# Mutating an antibody Fv against the PUB22 U-box domain

The target was the U-box domain of the E3 ubiquitin-protein ligase PUB22 from Arabidopsis thaliana.

Target sequence (residues cited without a prefix): EIPSFFLCPISLDIMKDPVIVSTGITYDRESIEKWLFSGKKNSCPVTKQVITETDLTPNHTLRRLIQSWCTLNASY

Starting Fv (heavy chain H: and light chain L:, each numbered sequentially): VH: EVQLEESGPELVKPGASVKISCKASGYTFPFTTYNWLRQKPGQGLEWIGWVVEGQTEYNEKFKDKATLTADTSSSIVYMHLSSLTSDDNAVYFCTRSLGVLGRYYWGEGTLLTVSS VL: DILMTQTPLSLPVSLGDQASISCRSSQSLSDDPEFIDFEWYLQKPGQSPTLLIYKVSSRESGVPDRFSGSGSGTDFTLKISRVEAEDLGVYYCFQDDATPFTFGAGTKLEVK

Structure prediction before any mutation:
């Protein structure tokens, strides 16, 4: 069973490169970049609040947790 | 399956307050957004506000009427409505997001009747 | 605030007819159909609204293929190819692109 915290709120897939936006919510980089740039959105997908910075901060702890879980489950 | 259970109907006197609850069950989507909405008899739908991860945003129309809170450990969200009048007679719905693009599950609604 | 204007407000039909409902937003919604925050709901008397279409044209699970949505920018349309008795009720368009989230006034689909 995949923990829900490992899933990107946009794609609902396990995150490969989790990044935090200014609202404190973490997304997979590929998904949030597509939302912001291809979708021409300037808002957090979850809260709909405007993201005042477009710098996407890596969530290193979450990435490590996901990688550890995937190693134990061999398929991810 | 995702389910939302709202508290039962409320009959209150003018000037009173009421607290309506909405309990979520089923699989959790990360950073689930809960919305509250109102539908007066024979009228359309109005968005009151949302709560997600302890943050709230309100429709300006309801800012002085409604207060939204959540108990994330029990997956229950609450709406407190104050200073009730007959203008507040309505069915109040809660919703729960399944994602970021418009897929919401709706509660059954809570009928609020403010009588003299 | 984004105003959602539905037309018609009342749509009498005979069962088996095609029905078409229009919704116009006061501001352009997203350009990208993958990320557009626009939905259609059906509300039957005494019930909660039920999601029919999200992202303008994607049918929710369990919704018959006689329902189709289309549109972009400010103009959106819901079509029902053959109206059945279970389709009667009030249809609402809804945007959740920007707060406050807003609904159209509703279109009552009813038998002539």
């Amino acid at each position: 069973e995949i923990p829900s915290f490992f899933l990107c709120p946009i794609s609902l897939d396990i995150m490969k490169d989790p990044v935090i936006v200014s609202t404190g919510i973490t997304y997979d980089r590929e998904s949030i970049e597509k939302w912001l740039f291809s979708g021409k959105k300037n808002s957090c997908p979850v809260t709909k609040q405007v993201i005042t910075e477009t710098d996407l901060t890596p969530n290193h702890t979450l990435r490590r947790l996901i990688q550890s879980w995937c190693t134990l489950n061999a398929s991810y | 399956e995702v389910q939302l259970e709202e508290s039962g109907p409320e009959l209150v006197k003018p000037g009173a307050s009421v607290k309506i609850s909405c309990k979520a069950s089923g699989y959790t989507f990360p950073f689930t957004t809960y919305n509250w909405l109102r539908q007066k008899p024979g009228q359309g739908l109005e968005w009151i506000g949302w709560v997600v991860e302890g943050q709230t945003e309100y429709n300006e129309k309801f800012k002085d009427k409604a207060t939204l809170t959540a108990d994330t450990s029990s997956s229950i969200v609450y709406m407190h409505l104050s200073s009730l009048t007959s203008d507040d007679n309505a069915v109040y719905f809660c919703t729960r997001s399944l994602g970021v693009l418009g897929r919401y599950y709706w509660g059954e609604g809570t009928l609020l009747t403010v009588s003299s | 605030d984004i105003l959602m204007t539905q037309t018609p407000l009342s749509l009498p039909v005979s069962l088996g007819d095609q029905a078409s409902i229009s919704c116009r937003s006061s501001q352009s919604l997203s350009d990208d159909p993958e990320f557009i925050d626009f939905e259609w709901y059906l509300q039957k008397p005494g019930q909660s609204p039920t999601l029919l279409i999200y992202k303008v044209s994607s049918r929710e699970s369990g919704v018959p293929d006689r329902f189709s949505g289309s549109g972009s920018g400010t103009d959106f349309t819901l079509k029902i190819s053959r109206v059945e008795a279970e389709d009667l009720g009030v249809y609402y368009c809804f945007q959740d692109d920007a707060t406050p989230f807003t609904f159209g006034a509703g279109t009552k689909l009813e038998v002539k």

All structures and effects on binding were computed, and none was tested experimentally.

## L:S30G and L:D97E

Of the starting design and this variant, the better predicted binder was the variant. In CDR-L3, L:Glu97 kept the salt bridge that aspartate had made with Lys41 and also packed against it, plausibly through its extra methylene. In CDR-L1, glycine gave up the hydrogen bond from L:Ser30 to the Gly39 backbone. The L:Asp37 bridge to Lys41 and the H:Thr33 bond to the Val46 backbone also disappeared, so the contacts explained the gain poorly. The variant became the current lead.

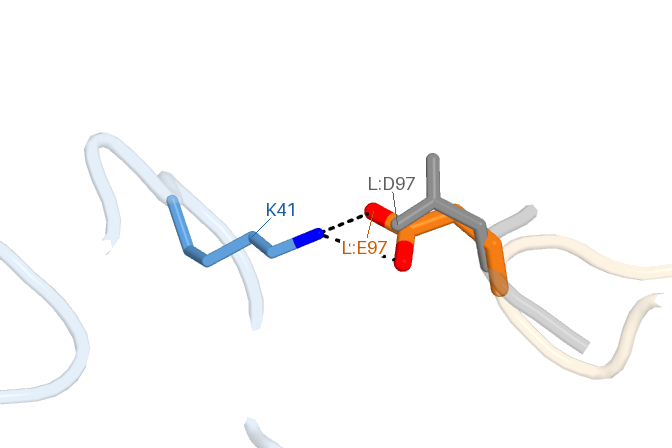
L:D97E beside Lys41, with the old side chain in gray, the new one in orange and the target residue in blue. The close-ups each come from a single predicted structure, whose polar contacts are dashed; a bond that most other predictions lack is treated as absent in the text.

## H:T33G and L:F35E

With these mutations, predicted binding went down. In CDR-L1, L:Phe35 had rested against Lys34, Trp35, Ser38 and Gly39 on a target helix. Glutamate kept only the Gly39 contact and the backbone hydrogen bond to Lys41, and neighboring L:Glu34 lost its salt bridge to Lys34. H:Thr33 had only grazed Val46, but glycine may have loosened CDR-H1, so either mutation could have been responsible.

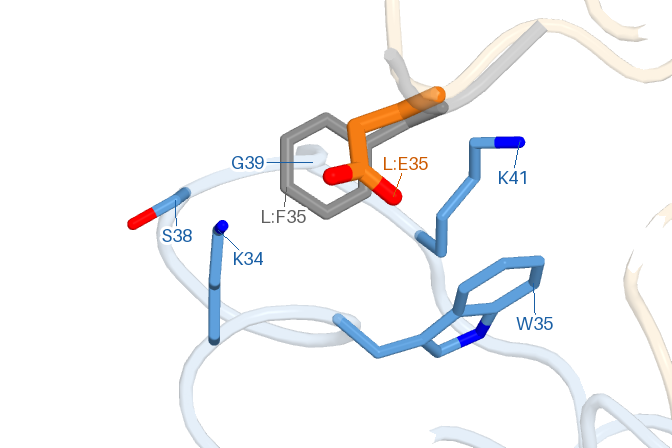
L:F35E with target residues Lys34, Trp35, Ser38, Gly39 and Lys41.

## H:F29H and H:E57Y

This pair left the Fv an about equally good binder in the model. In CDR-H1, H:Phe29 had packed against Leu7 and Leu12, while the more polar histidine reached only Leu12. In CDR-H2, H:Tyr57 lay against Gln49, replacing glutamate's faint contact with Thr47. Loss and gain may have offset each other, and the current lead stayed.

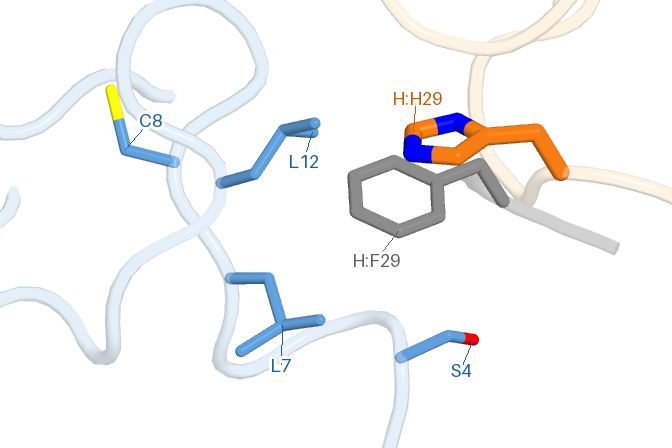
H:F29H with target residues Ser4, Leu7, Cys8 and Leu12.

## H:F29L and H:F31M

Between the current lead and this variant, neither was predicted to bind better. H:Leu29 lost Leu7 and only brushed Leu12. The flexible H:Met31 spread over Pro9, Ile25 and Val46, where phenylalanine had met just Ile25. Hydrophobic contact seemed to have shifted along CDR-H1 without net benefit, and neither mutation was kept.

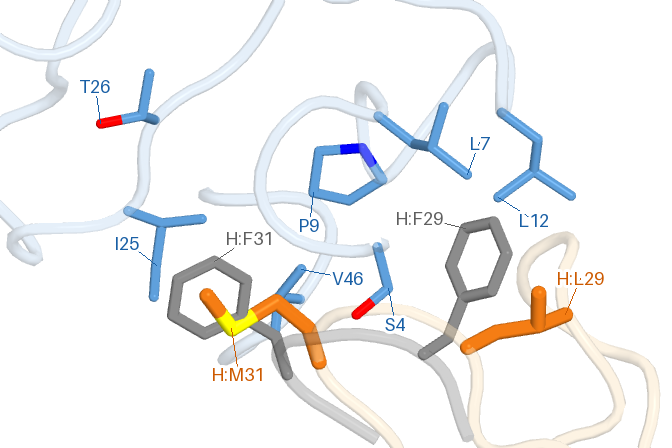
H:F29L and H:F31M among target residues including Leu7, Pro9, Leu12, Ile25 and Val46.

## L:D37K and L:D96W

Predicted binding fell sharply with these mutations. Both aspartates had engaged Lys48, L:Asp37 through a salt bridge and L:Asp96 through a backbone hydrogen bond. L:Lys37 packed against Trp35 but placed a positive charge near Lys48, while L:Trp96 made no lasting contact. L:Phe101 also came away from Lys48. Charge repulsion and added bulk had probably disrupted the site around this lysine.

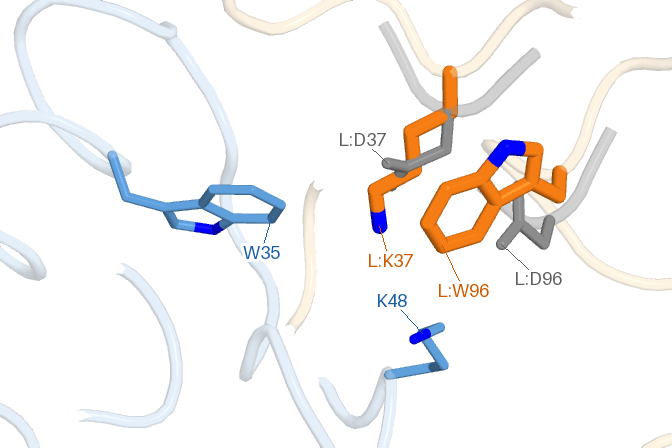
L:D37K and L:D96W with target residues Trp35 and Lys48.

## H:F29Y and H:F31E

These mutations left predicted affinity about where it was. H:Tyr29 preserved the ring's contacts with Leu7 and Leu12 and added Ser4. H:Glu31 kept Ile25 and gained Pro9, presumably using the nonpolar part of its side chain. Both positions appeared to tolerate polar groups, but the current lead was retained.

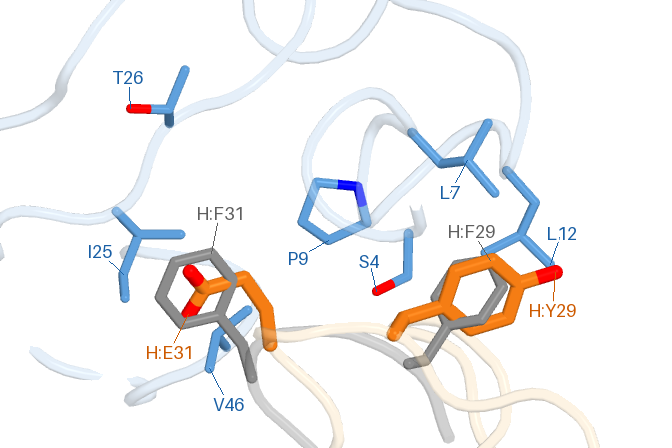
H:F29Y and H:F31E among target residues including Ser4, Leu7, Pro9, Leu12 and Ile25.

## L:D96N and L:E97R

Of the current lead and this variant, the better modeled binder was the lead. L:Arg97 replaced the salt bridge to Lys41 with a nearby like charge, and L:Asn96 only skimmed Lys48, losing the backbone hydrogen bond. L:Asp37 switched its bridge from Lys48 to Lys41. The result suggested that this lysine pair preferred an acidic CDR-L3.

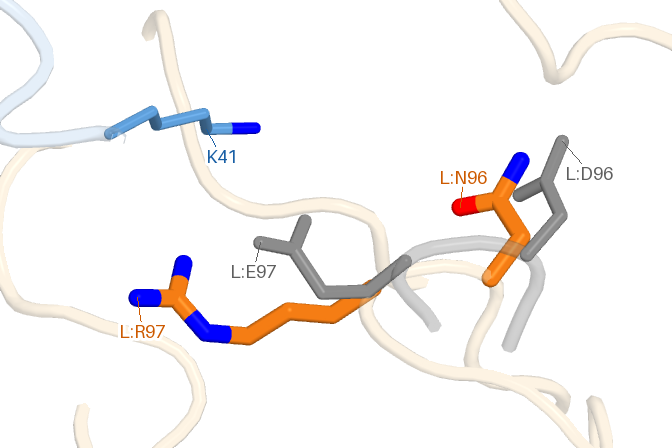
L:D96N and L:E97R with target residue Lys41.

## H:F31Y and L:F35G

Computed binding stayed about level with this pair. H:Tyr31 extended the packing from Ile25 to Pro9 and Val46 and hydrogen-bonded to the Thr26 backbone. L:Gly35 lost all of phenylalanine's packing against the helix but kept the bond to Lys41, which needed no side chain. The heavy-chain gain may have covered a light-chain loss. Neither mutation was carried forward.

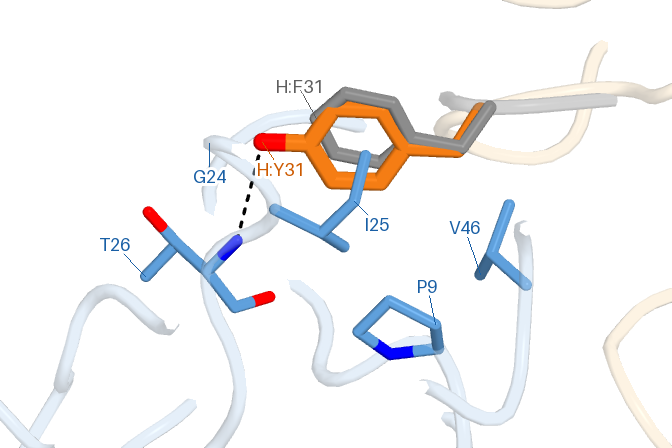
H:F31Y with target residues Pro9, Gly24, Ile25, Thr26 and Val46.

## H:L101N and L:F35Y

These mutations made the Fv a stronger predicted binder. In CDR-H3, H:Leu101 had made only glancing contact with Ile10 and Leu12, and asparagine made none that persisted. L:Tyr35 retained Trp35, Ser38, Gly39 and the bond to Lys41, but not Lys34. Elsewhere, L:Asp37 regained its bridge to Lys41 as L:Glu34 lost its bridge to Lys34. The contacts gave no clear explanation, though a polar residue may have suited a poorly buried CDR-H3 position. This variant became the current lead.

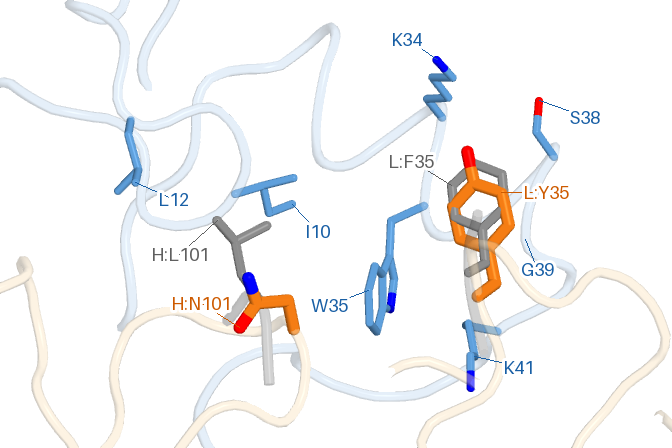
H:L101N and L:F35Y with target residues Ile10, Leu12, Lys34, Trp35, Ser38, Gly39 and Lys41.

## H:N101L and L:D32N

Set against this variant, the current lead was predicted to bind better. Neither original residue had held a steady target contact. The restored H:Leu101 just reached Ile10, and L:Asn32 in CDR-L1 formed a hydrogen bond to the Ser38 backbone, while L:Glu97 stopped packing against Lys41. The decline fitted a preference for H:Asn101, although that change was not tested alone.

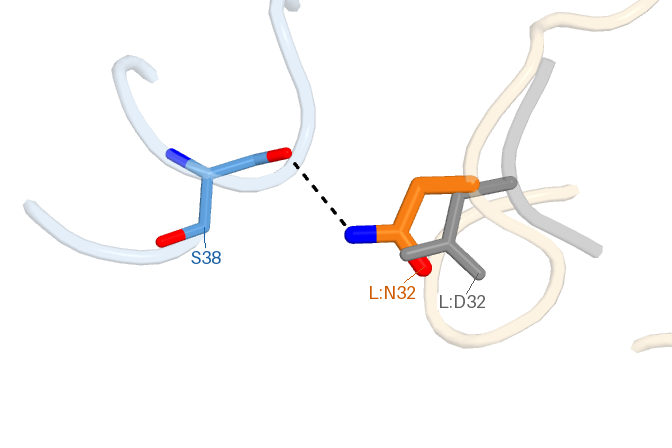
L:D32N with target residue Ser38.

## H:V52L and L:D32N

With this combination, predicted binding held roughly steady. In CDR-H2, H:Val52 had lightly touched Val46 and Thr47, and the longer leucine added only an equally faint contact with Ile25. L:Asn32 grazed Ser38, which aspartate had not steadily reached. Neither mutation made a firm contact, and the current lead stayed.

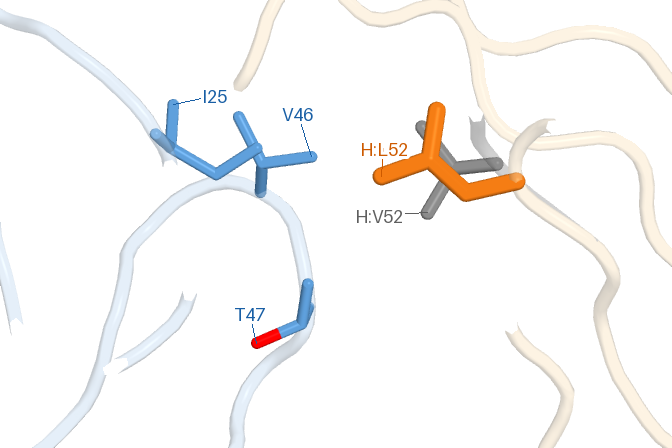
H:V52L with target residues Ile25, Val46 and Thr47.

## H:F29Y and L:Y35D

This pair left the Fv a comparable binder in the prediction and was not kept. H:Tyr29 lay against Leu12 as phenylalanine had. L:Asp35 lost the packing against Trp35, Ser38 and Gly39 but preserved the backbone hydrogen bond to Lys41. As with glycine earlier, the ring proved dispensable in a variant that retained this bond.

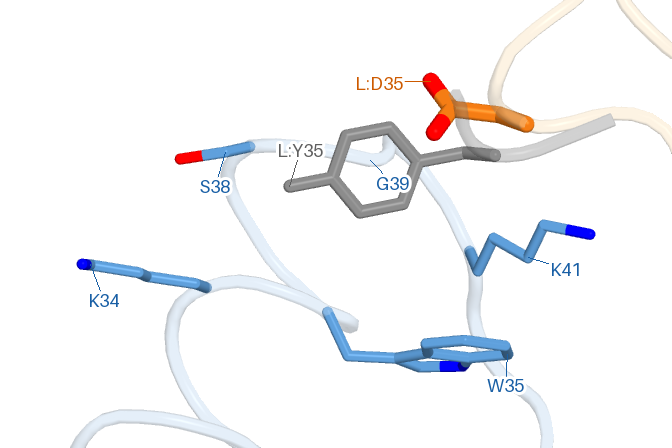
L:Y35D with target residues Lys34, Trp35, Ser38, Gly39 and Lys41.

## L:D32N and L:D37L

Of the current lead and this variant, the stronger predicted binder was the variant. L:Leu37 traded aspartate's salt bridges with Lys41 and Lys48 for packing against Trp35, while L:Asn32 again only brushed Ser38. H:Tyr27 gained contact with Leu7 and a hydrogen bond to the Ile2 backbone, and H:Trp50 reached Lys48.

Since L:D32N had appeared twice without a gain, leucine was the likelier contributor, though it was never isolated. Covering the indole of Trp35 may have been worth more than salt bridges that required a carboxylate to shed water. Both mutations entered the current lead.

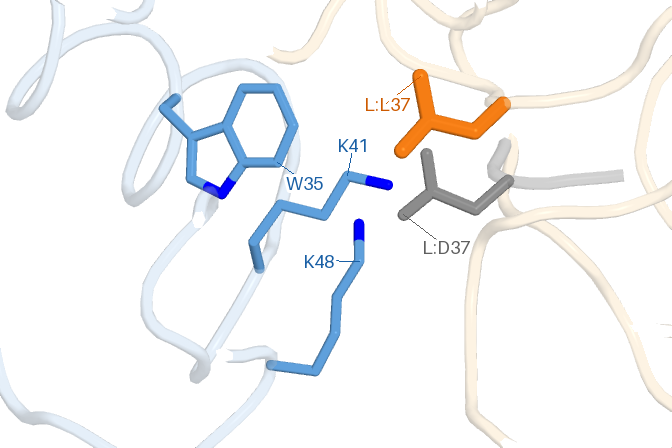
L:D37L with target residues Trp35, Lys41 and Lys48.

## L:L29F and L:Y35L

Modeled binding hardly moved with these mutations. L:Leu35 kept tyrosine's contacts with Lys34, Ser38, Gly39 and Lys41 but lost Trp35, as did H:Val100. L:Phe29 made a backbone hydrogen bond to Lys41 where leucine had made no stable contact, and L:Glu34 again bridged to Lys34. Polar gains may have balanced lost packing, and the current lead was unchanged.

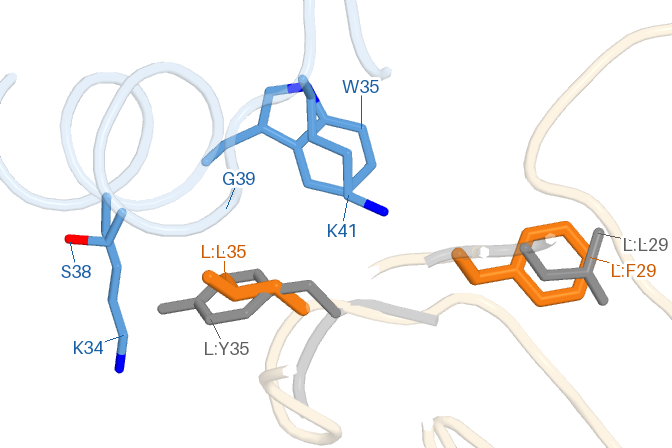
L:L29F and L:Y35L with target residues Lys34, Trp35, Ser38, Gly39 and Lys41.

## L:Y35F and L:D96E

These mutations left the Fv a weaker predicted binder. L:Phe35 reproduced all of tyrosine's contacts. L:Glu96, however, lost aspartate's backbone hydrogen bond to Lys48 and scarcely reached that residue, and L:Phe101 lost its packing there too. This pointed to the CDR-L3 change, and suggested that the length of L:Asp96 mattered even when its charge was preserved.

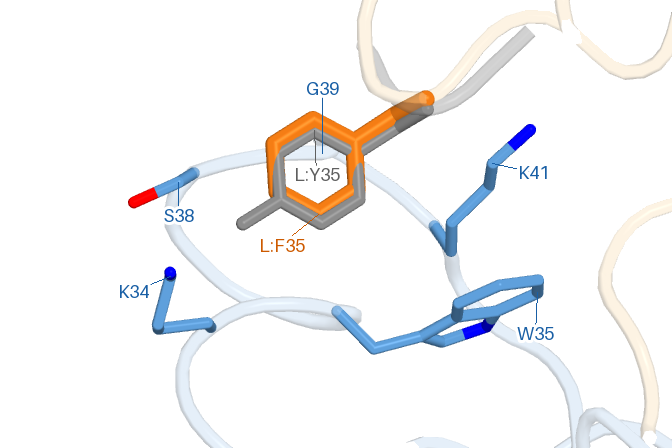
L:Y35F with target residues Lys34, Trp35, Ser38, Gly39 and Lys41.

## L:Y35Q and L:D96Y

Between this variant and the current lead, the lead was by far the better predicted binder. The Fv adopted a different pose, in which L:Gln35 had left the helix and Lys41 and only grazed His60. L:Tyr96 lost the bond to Lys48 and found no steady partner. As with tryptophan earlier, a large ring in place of L:Asp96 may have been incompatible with the original fit.

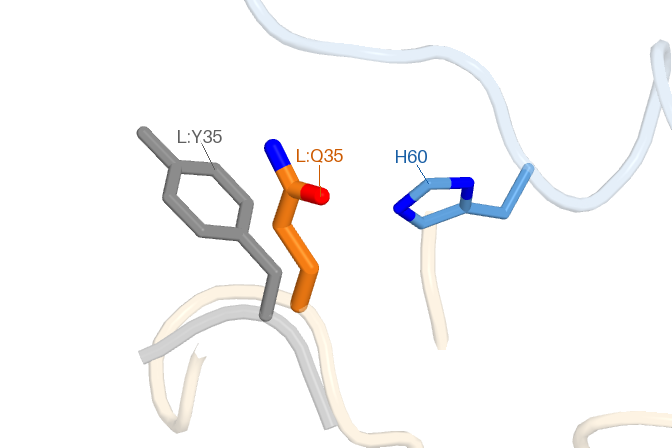
L:Y35Q with target residue His60, the old binder laid onto the new pose.

## L:L29P and L:L37S

Predicted binding dropped steeply with this pair. The small, polar L:Ser37 lost leucine's packing against Trp35 and only brushed Lys41 and Lys48, without the charge to bridge them. L:Pro29 gained a marginal contact with Lys41 and may have distorted CDR-L1. The contacts of H:Tyr27 with Ile2 and Leu7, and of H:Trp50 with Lys48, also vanished.

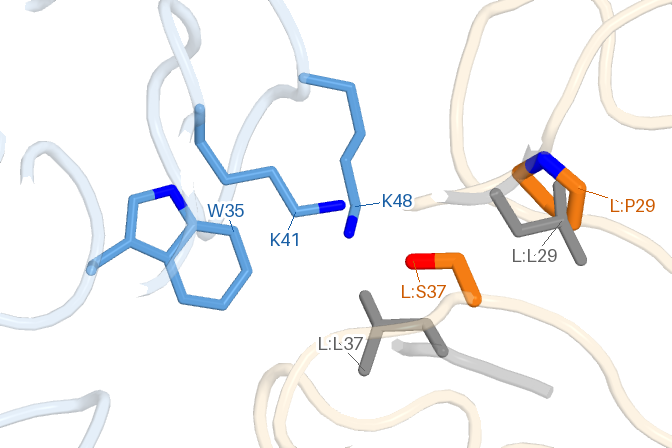
L:L29P and L:L37S with target residues Trp35, Lys41 and Lys48.

## The final design

The best design carried H:L101N, L:S30G, L:D32N, L:F35Y, L:D37L and L:D97E. It was predicted to bind far better than the starting Fv, with moderate confidence in the modeled interface.

Final sequence: VH: EVQLEESGPELVKPGASVKISCKASGYTFPFTTYNWLRQKPGQGLEWIGWVVEGQTEYNEKFKDKATLTADTSSSIVYMHLSSLTSDDNAVYFCTRSLGVNGRYYWGEGTLLTVSS VL: DILMTQTPLSLPVSLGDQASISCRSSQSLGDNPEYILFEWYLQKPGQSPTLLIYKVSSRESGVPDRFSGSGSGTDFTLKISRVEAEDLGVYYCFQDEATPFTFGAGTKLEVK

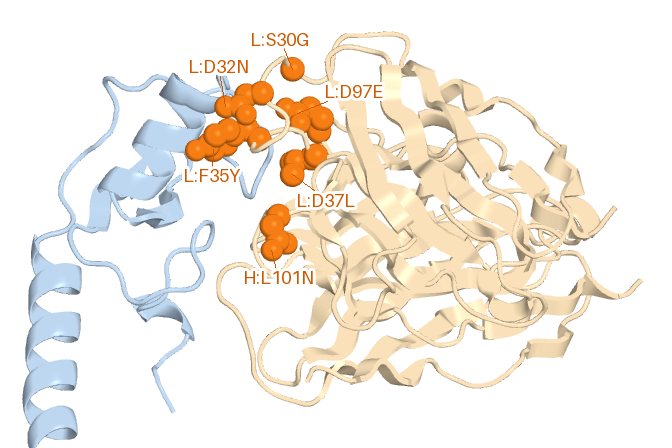
The final complex, with the target in pale blue, the binder in pale orange and side chains that differ from the start as orange spheres.

## What this target wanted from a binder

The predictions favored an acidic CDR-L3 facing the target's loop lysines, with L:Glu97 bridging Lys41 and L:Asp96 holding Lys48 through a backbone hydrogen bond. The aromatic H:Trp50 and L:Phe101 also packed against Lys48. Beside Trp35, the favored design placed hydrophobic L:Leu37 and L:Tyr35, although the latter position accepted several side chains when its backbone bond to Lys41 survived.

The heavy chain covered the nonpolar surface. H:Val100, never mutated, met Pro9, Ile10, Trp35, Pro45 and Val46, while H:Tyr27 lay against Leu7 and H:Leu98 against Leu12. H:Phe29 and H:Phe31 added packing but tolerated varied replacements, and polar H:Asn101 appeared preferable to leucine.

The predictions disfavored positive charges near Lys41 or Lys48, every variant that replaced L:Asp96, and the pairs L:L29P with L:L37S and H:T33G with L:F35E. Because all mutations were made in pairs, the preferences at individual positions remained inferences.